# Mutations in a minibinder against a MaoC-like domain-containing protein

Target, a MaoC-like domain-containing protein from Pseudomonadota: MSHAPLKPGAAFAFRKTMTVAEQAMFTGISGNLGGLYVDAVRARKAGASNMVAFELAVGGLATTCLSQLGGPTRRIGSIALNFAAPVIVGESVEAKAEIVSVAGEEAVCRVTCTLSPSGATVVDGTATLVPFTKA

Starting minibinder, 85 residues: GGSSEEDEELSEQLVQDLIRKFLKILFDFINDPGKDPKKTKKKMRKAAKKAVKKARKLGLSEETIERINENRKIKEQAVDEIAAQ

Predicted starting complex, target first:
Amino acid sequence: MSHAPLKPGAAFAFRKTMTVAEQAMFTGISGNLGGLYVDAVRARKAGASNMVAFELAVGGLATTCLSQLGGPTRRIGSIALNFAAPVIVGESVEAKAEIVSVAGEEAVCRVTCTLSPSGATVVDGTATLVPFTKA
Amino acid sequence: GGSSEEDEELSEQLVQDLIRKFLKILFDFINDPGKDPKKTKKKMRKAAKKAVKKARKLGLSEETIERINENRKIKEQAVDEIAAQ
Repeated sequence: MSHAPLKPGAAFAFRKTMTVAEQAMFTGISGNLGGLYVDAVRARKAGASNMVAFELAVGGLATTCLSQLGGPTRRIGSIALNFAAPVIVGESVEAKAEIVSVAGEEAVCRVTCTLSPSGATVVDGTATLVPFTKA
Repeated sequence: GGSSEEDEELSEQLVQDLIRKFLKILFDFINDPGKDPKKTKKKMRKAAKKAVKKARKLGLSEETIERINENRKIKEQAVDEIAAQ
């Protein structure tokens, strides 16, 4: 199968505001009813200014970038994320992925999520792009 | 009237049950081709009203009431955001 070319240094960015609708959707997906994420009164009592955006929902913005870099015939093979700082619901986040090395039809990528407009890093990590292979 | 620990357990269960009910209402709205945000928010308000009544009957804290009402407002906002998409 022929796959889109992978080039070291290729990058893609994606920006989105973390909304209460998306928070509720991720609650439904994950089943996570943790007070920081679903209960603004509890979150404020714990010291947050509002509900905390789900870490994997924030990190999930990077998967948009990874899919753009990998093209239609690759999938994420692995992803490892550090959640360096919380994101508050209502904040805007910019995800970025960059190909840092290529081996055959696979790539290693660096991923970040930063708050917009401050530029503060909230997620940092790595991922791999691999050909989709149906057995 | 129970112990402080017992009241906290009752509050957590009541609020979590309400959140689960709100999520069902919200996902029914998301999946409904005829999307009616006004009707959906009315269902959420009815559920919250029942939960407030139960909390007061059980003698639960005003914080529990605040959690119920704040959660309703947030889920109604979620309905409005989805409707605007």

The target site combined a largely nonpolar patch (Val20, Ala21, Ala24, Met25, Thr27, Gly28 and the loop residue Leu33) with a more charged stretch containing Asp39, Val41, Arg42 and Lys45. The binder faced it with helices 1 and 3. All structures and binding outcomes described here are computational predictions, and none was measured experimentally. Each mutant was built on and compared with the baseline, the best design up to that point.

## L23R and L26M

The L23R/L26M mutant was predicted to bind more weakly than the starting design. In binder helix 1, Leu23 had rested against target Ala24 and Thr27, while Leu26 only grazed Ala24. The mutant could not be placed reliably on the target. A charged arginine may have suited this nonpolar surface poorly, although its effect was not separated from that of the methionine.

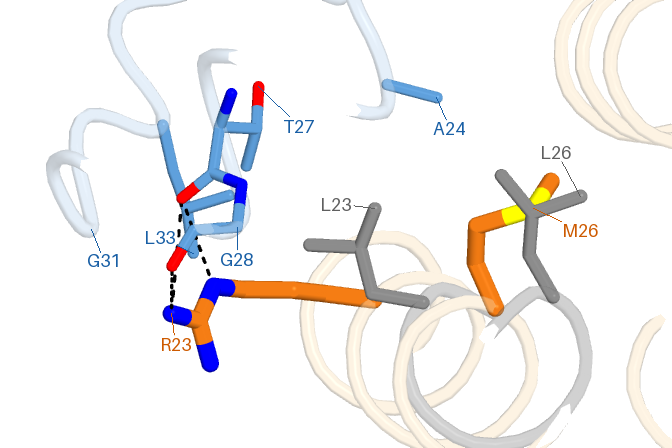
L23R and L26M near target Ala24, Thr27 and Gly28, with old side chains in gray, new ones in orange and target residues in blue. The close-ups each come from a single predicted structure, whose polar contacts are dashed; the text counts only contacts that most of the models share.

## Q16S, F27L and N71P

Together, Q16S, F27L and N71P were predicted to be deleterious. Binder Gln16 had contacted target Leu33, Phe27 had covered target Met25 and Gly28, and Asn71 had hydrogen-bonded to the backbone of target Val38. No dependable binding mode emerged. The smaller side chains may have left gaps, and proline can neither donate that hydrogen bond nor fit easily within helix 3.

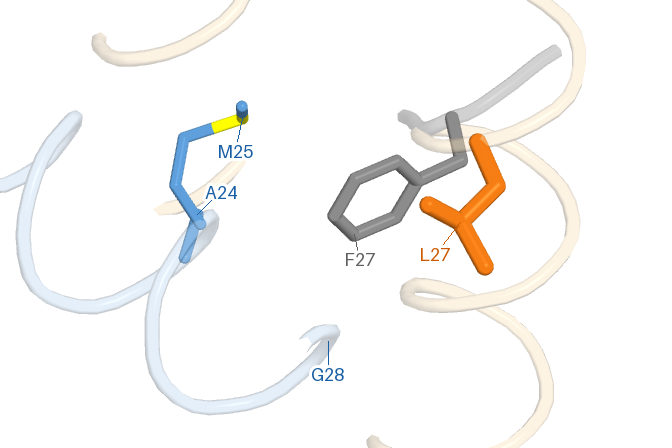
F27L beside target Ala24, Met25 and Gly28.

## Q16I and R67A

Weaker binding was predicted for Q16I with R67A. Besides changing the contact with target Leu33, this pair removed a helix 3 arginine that had formed a salt bridge with target Asp39 and lain against Val41 and Arg42. Alanine would relieve repulsion from Arg42 but sacrifice the bridge and most of the packing. The mutant's placement was too uncertain to check this explanation.

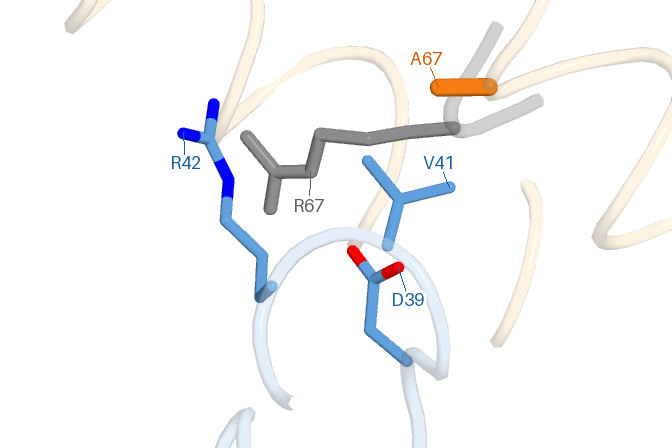
R67A beside target Asp39, Val41 and Arg42.

## L23F and E70D

The combination of L23F and E70D was predicted to be deleterious. Phenylalanine put a bulky ring where binder Leu23 had met target Ala24 and Thr27, and aspartate shortened a helix 3 side chain that had leaned on target Val41. Crowding or lost reach could have been responsible, but the model gave no trustworthy arrangement of the complex.

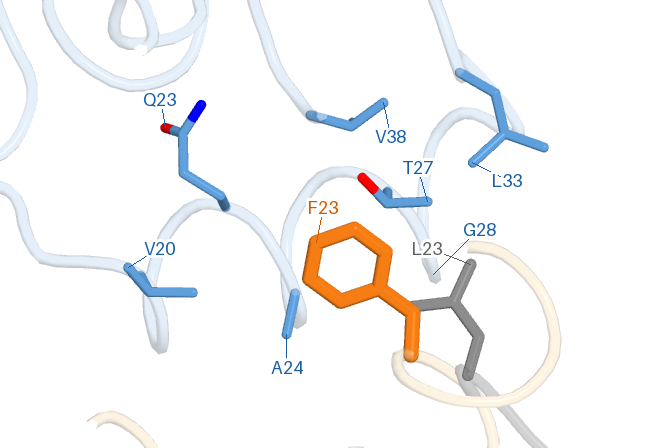
L23F among target residues including Ala24, Thr27 and Gly28.

## E81W

E81W alone was predicted to weaken binding. Near the end of binder helix 3, Glu81 had hydrogen-bonded to target Thr19 and the backbone of Val20 and Ala21. A carboxylate is well suited to the exposed backbone amides at the start of a helix, and tryptophan cannot accept such bonds. Their loss probably explains why the mutant had no well-defined position on the target.

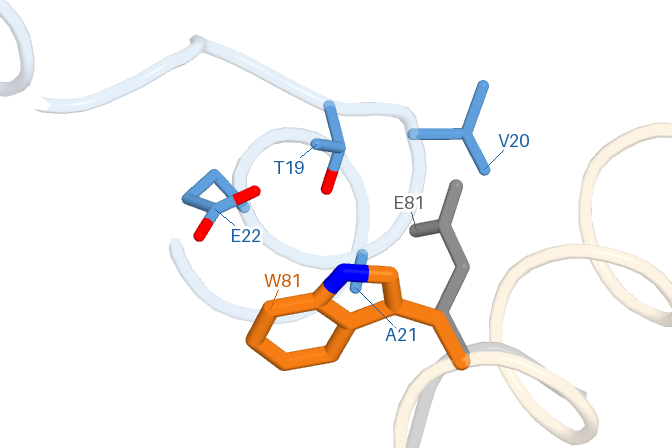
E81W beside target Thr19, Val20, Ala21 and Glu22.

## Q16K, I74V and K75Y

The mutant carrying Q16K, I74V and K75Y was predicted to bind more tightly and became the baseline. Binder Lys16 still contacted target Leu33, and Tyr75 took over the contact with target Ala24, where a ring may offer a better surface than lysine. Val74 kept target Met51 but no longer reached Val20.

Elsewhere, binder Ile19 gained target Val38, Leu23 shifted from target Ala24 to Gly28, and Asn71 lost its backbone hydrogen bond. These changes suggested a modest repacking, for which no single mutation could be credited.

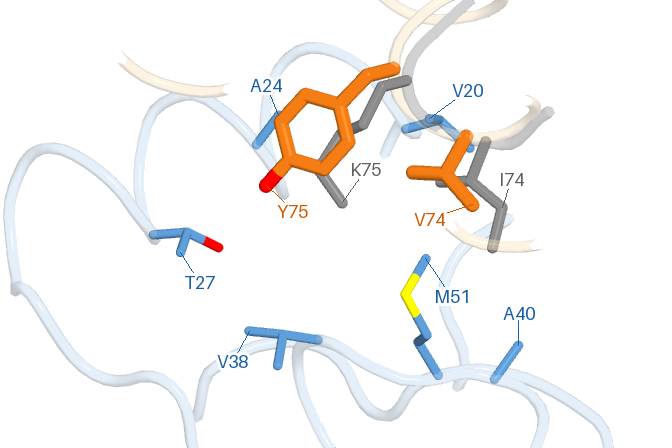
I74V and K75Y near target Val20, Ala24 and Met51.

## E12D, N71Q and I82V

E12D, N71Q and I82V were jointly predicted to be beneficial, and all three were carried forward. Binder Asp12 preserved the salt bridge to target Arg42. Whereas Asn71 had come to make only marginal contact, the longer Gln71 hydrogen-bonded to the backbone of target Val38, and binder Glu70 gained target Ala40. These additions may have outweighed two losses: Val82 scarcely reached target Ala21 and Met25, which Ile82 had packed against, and binder Glu63 gave up a salt bridge to Arg42.

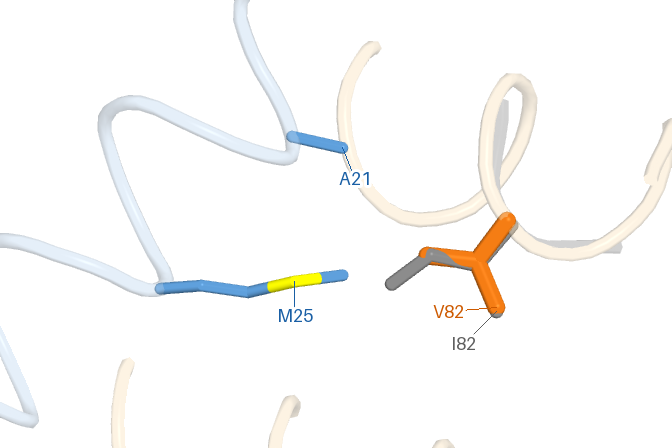
I82V beside target Ala21 and Met25.

## R20Y, R67H and Q77L

Combining R20Y, R67H and Q77L was predicted to be strongly deleterious. Binder Tyr20 stayed against target Leu33, but His67 replaced the salt bridge to target Asp39 with a hydrogen bond, and Leu77 lost the contact that Gln77 had made with target Val20. Binder Glu8 also lost its bridge to target Arg42, and Leu23 and Phe27 left target Gly28. New packing by binder Ile19 and Leu23 apparently did not compensate.

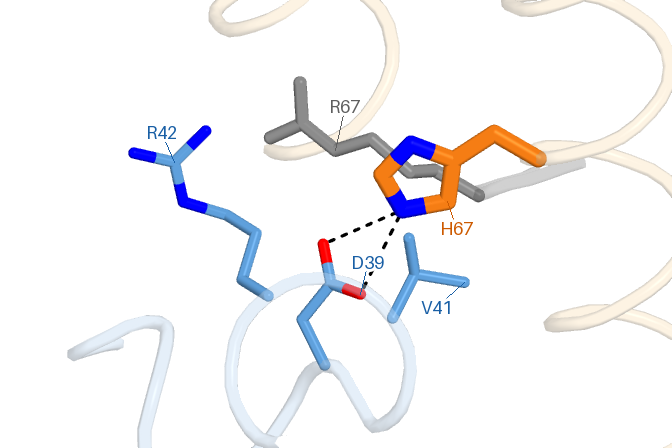
R67H beside target Asp39, Val41 and Arg42.

## L23H

The single mutant L23H was predicted to bind much more weakly. Like the leucine, binder His23 lay against target Thr27 and Gly28, and it added packing and a backbone hydrogen bond at Ala24. The contacts therefore did not explain the result. Burying a polar ring may have cost more than the new bond returned. A preference for a flexible, nonpolar side chain would also fit the earlier arginine and phenylalanine mutants.

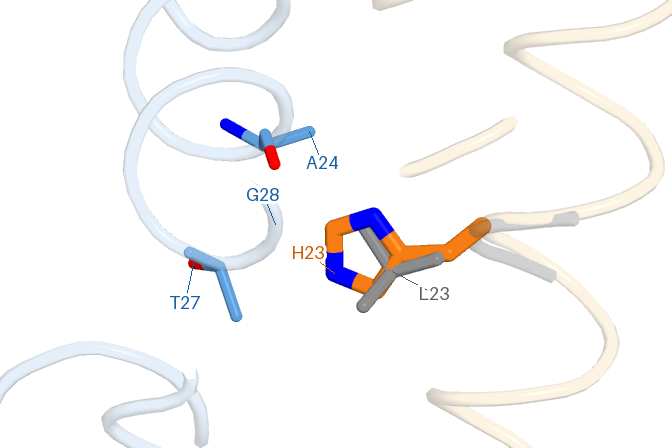
L23H beside target Ala24, Thr27 and Gly28.

## K16D, E63A and Y75F

Much weaker binding was predicted for K16D, E63A and Y75F together, and the complex could not be modelled with confidence. Aspartate placed a short, charged group where binder Lys16 had packed against target Leu33. Alanine removed the salt bridge from binder Glu63 to target Lys45, and phenylalanine deleted a hydroxyl from the ring facing target Ala24. The individual contributions remained unresolved.

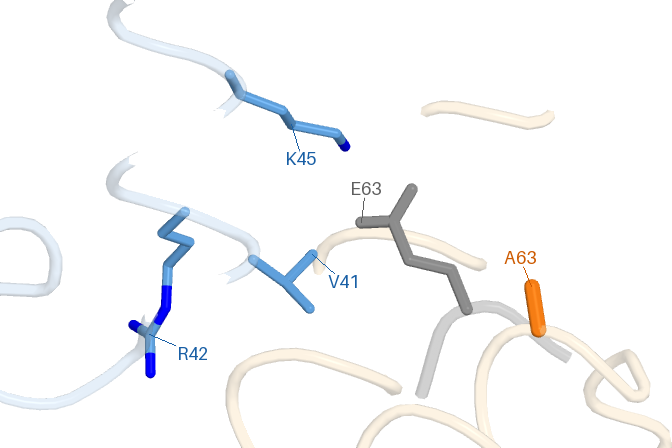
E63A near target Val41, Arg42 and Lys45.

## L10A, F22H and R56K

L10A, F22H and R56K were predicted to be neutral as a set and were not kept. These binder positions, two in helix 1 and one in helix 2, made no lasting contact with the target before or after mutation. Binder Glu81 gained packing against target Val20, while Gln71 lost its hydrogen bond to target Val38.

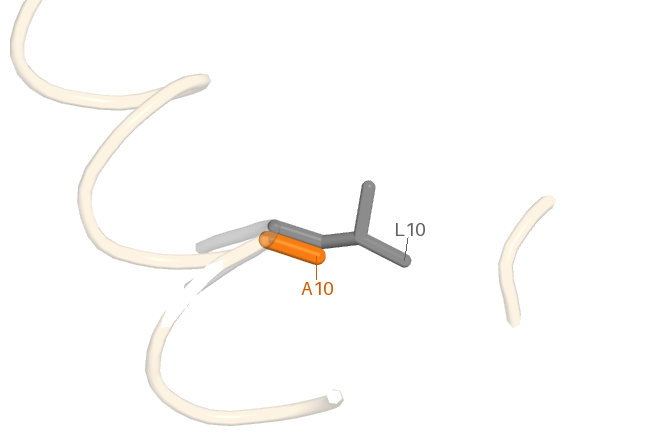
L10A, with no target residue close enough to be drawn.

## R67M, Y75L and A78I

The helix 3 mutations R67M, Y75L and A78I were predicted to be highly deleterious in combination. Methionine could not reproduce the salt bridge to target Asp39, and leucine removed the ring over target Ala24. Isoleucine added branched bulk where binder Ala78 had fitted against target Val20 and Ala21, possibly pushing the helix away. With no reliable model of the bound mutant, these explanations remained inferences.

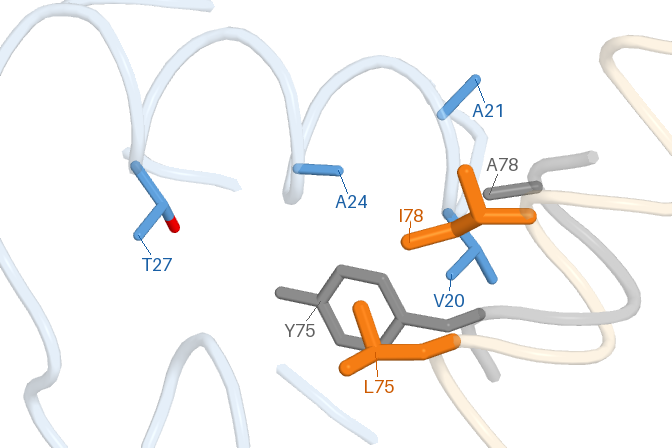
A78I and Y75L near target Val20, Ala21, Ala24 and Thr27.

## L26F

L26F was predicted to be beneficial and entered the baseline. Binder Leu26 had only brushed target Ala24, whereas Phe26 packed against Ala21, Ala24 and Met25. The larger ring probably filled unused space over this nonpolar patch. Binder Glu63 also regained its salt bridge to target Arg42. Because the mutation was made alone, the improvement could be assigned to it.

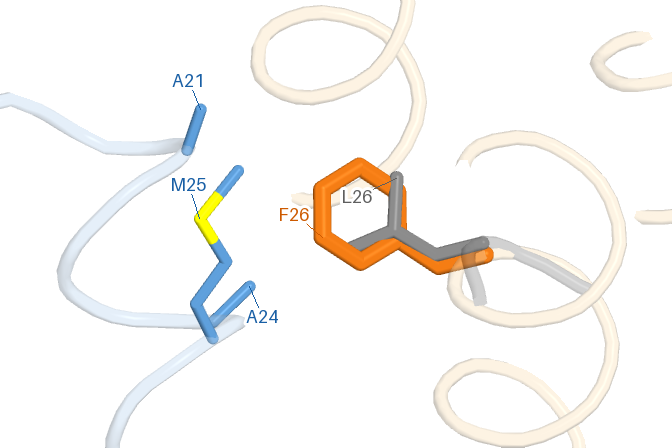
L26F beside target Ala21, Ala24 and Met25.

## V15A, I19E and Q71R

The V15A/I19E/Q71R mutant was predicted to bind far more weakly. Binder Ala15 lost a marginal contact with target Asp39, and Glu19 lay against target Leu33 instead of Val38, where Ile19 had packed. Binder Arg71 retained the backbone hydrogen bond to Val38 and added packing there. Placing a carboxylate among nonpolar residues was a plausible cause of the decline, but I19E was not tested alone.

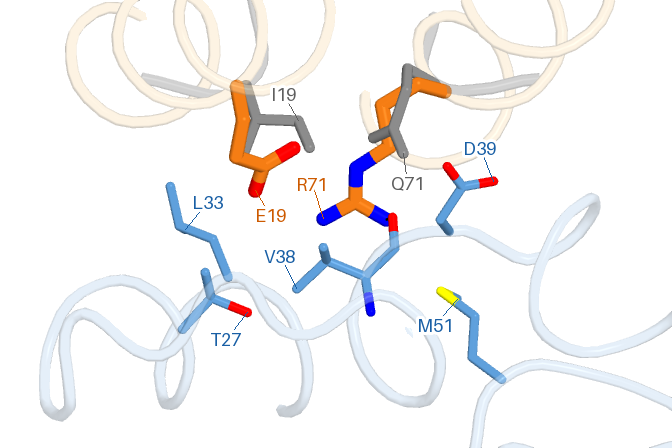
Q71R and I19E near target Leu33, Val38 and Asp39.

## L10A and N31A

Tighter binding was predicted for L10A with N31A, and both were retained. Neither helix 1 position made steady contact with the target in either form, so the interface offered no explanation. Alanine favors helices and might have stabilized the binder. L10A had earlier appeared in a neutral mutant, but its different partners there prevented crediting N31A alone.

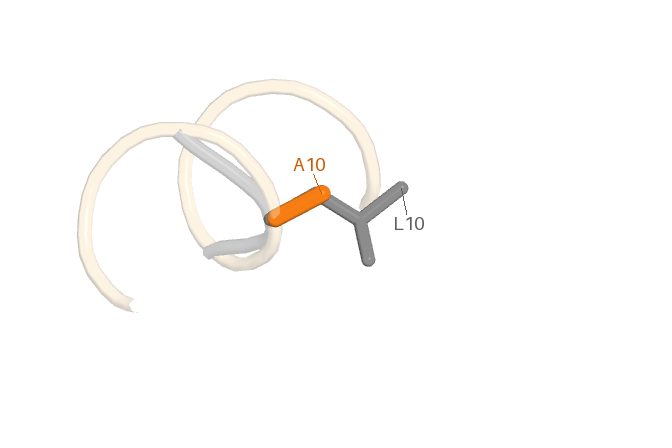
L10A, shown without target residues because none lay near enough.

## D7A and K35A

D7A with K35A was predicted to be neutral, leaving the baseline unchanged. Binder position 7 in helix 1 and position 35 in a loop had no persistent target partner before or after mutation. Removing these two charges apparently mattered little.

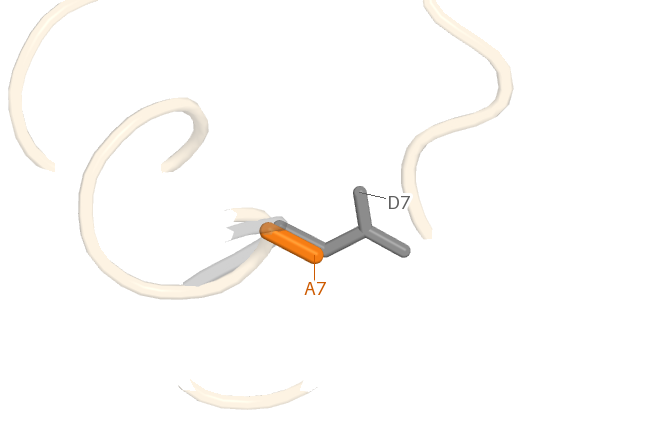
D7A, with no target residue within drawing range.

## D7A and V74I

Pairing D7A with V74I left predicted binding essentially unchanged, and the pair was not adopted. Binder Ala7 remained away from the interface, and Ile74 contacted target Met51 just as Val74 had. Binder Glu70 lost its contact with target Ala40, at no evident net cost.

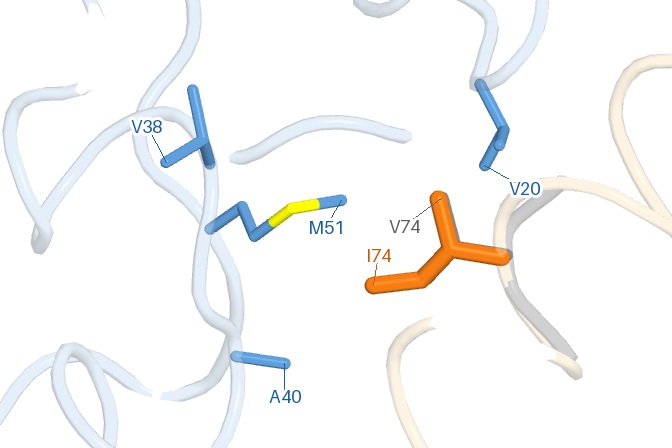
V74I near target Val20, Val38, Ala40 and Met51.

## S4P, R56K and V74I

S4P, R56K and V74I together were predicted to be neutral and were not carried forward. Binder positions 4, in a loop, and 56, in helix 2, had no stable target contacts. Ile74 again met target Met51, and binder Glu70 again lost target Ala40. Position 74 thus appeared to tolerate either branched side chain.

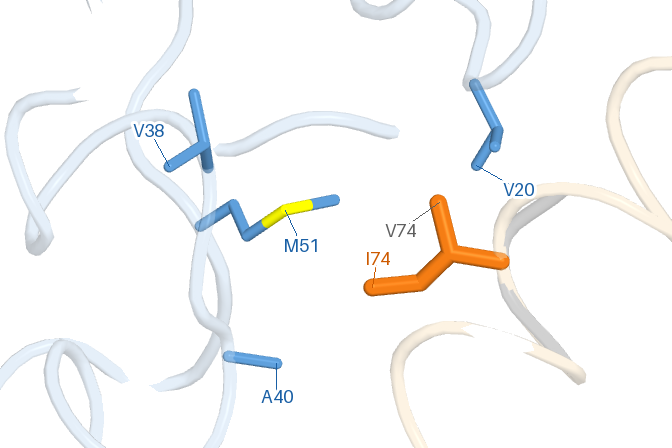
V74I among target Val20, Val38, Ala40 and Met51.

## The resulting design and the target's preferences

The best design carried L10A, E12D, Q16K, L26F, N31A, N71Q, I74V, K75Y and I82V. It was predicted to bind much more tightly than the starting design, with a confidently modelled interface.

Final sequence: GGSSEEDEEASDQLVKDLIRKFLKIFFDFIADPGKDPKKTKKKMRKAAKKAVKKARKLGLSEETIERINEQRKVYEQAVDEVAAQ

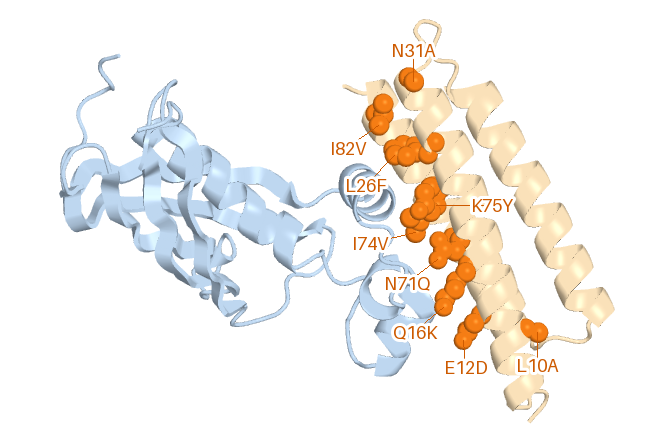
The final complex, with the target in pale blue, the binder in pale orange and side chains that differ from the start as orange spheres.

The predictions favored close nonpolar packing over target Ala21, Ala24, Met25, Thr27 and Gly28, supplied by binder Leu23, Phe26, Phe27, Ile30 and Tyr75. Single mutations supported an aromatic ring at position 26 and leucine over histidine at 23. Around this core, the favored design had a small Ala78 against target Val20 and Ala21, Ile19 against Val38, valine or isoleucine at 74 against Met51, and the long side chains of Lys16 and Arg20 against Leu33.

Polar anchors completed the predicted interface. Binder Glu81 and Gln71 hydrogen-bonded to the target backbone, Arg67 paired with target Asp39, and the acidic Glu8, Asp12 and Glu63 met target Arg42, with Glu63 also reaching Lys45. Binder Glu66 and Glu70 lay against target Val41.

The predictions most directly disfavored histidine at binder position 23 and tryptophan in place of Glu81. They also argued against replacing Arg67, putting a charge at 19 or enlarging Ala78, although those changes were seen only alongside other mutations.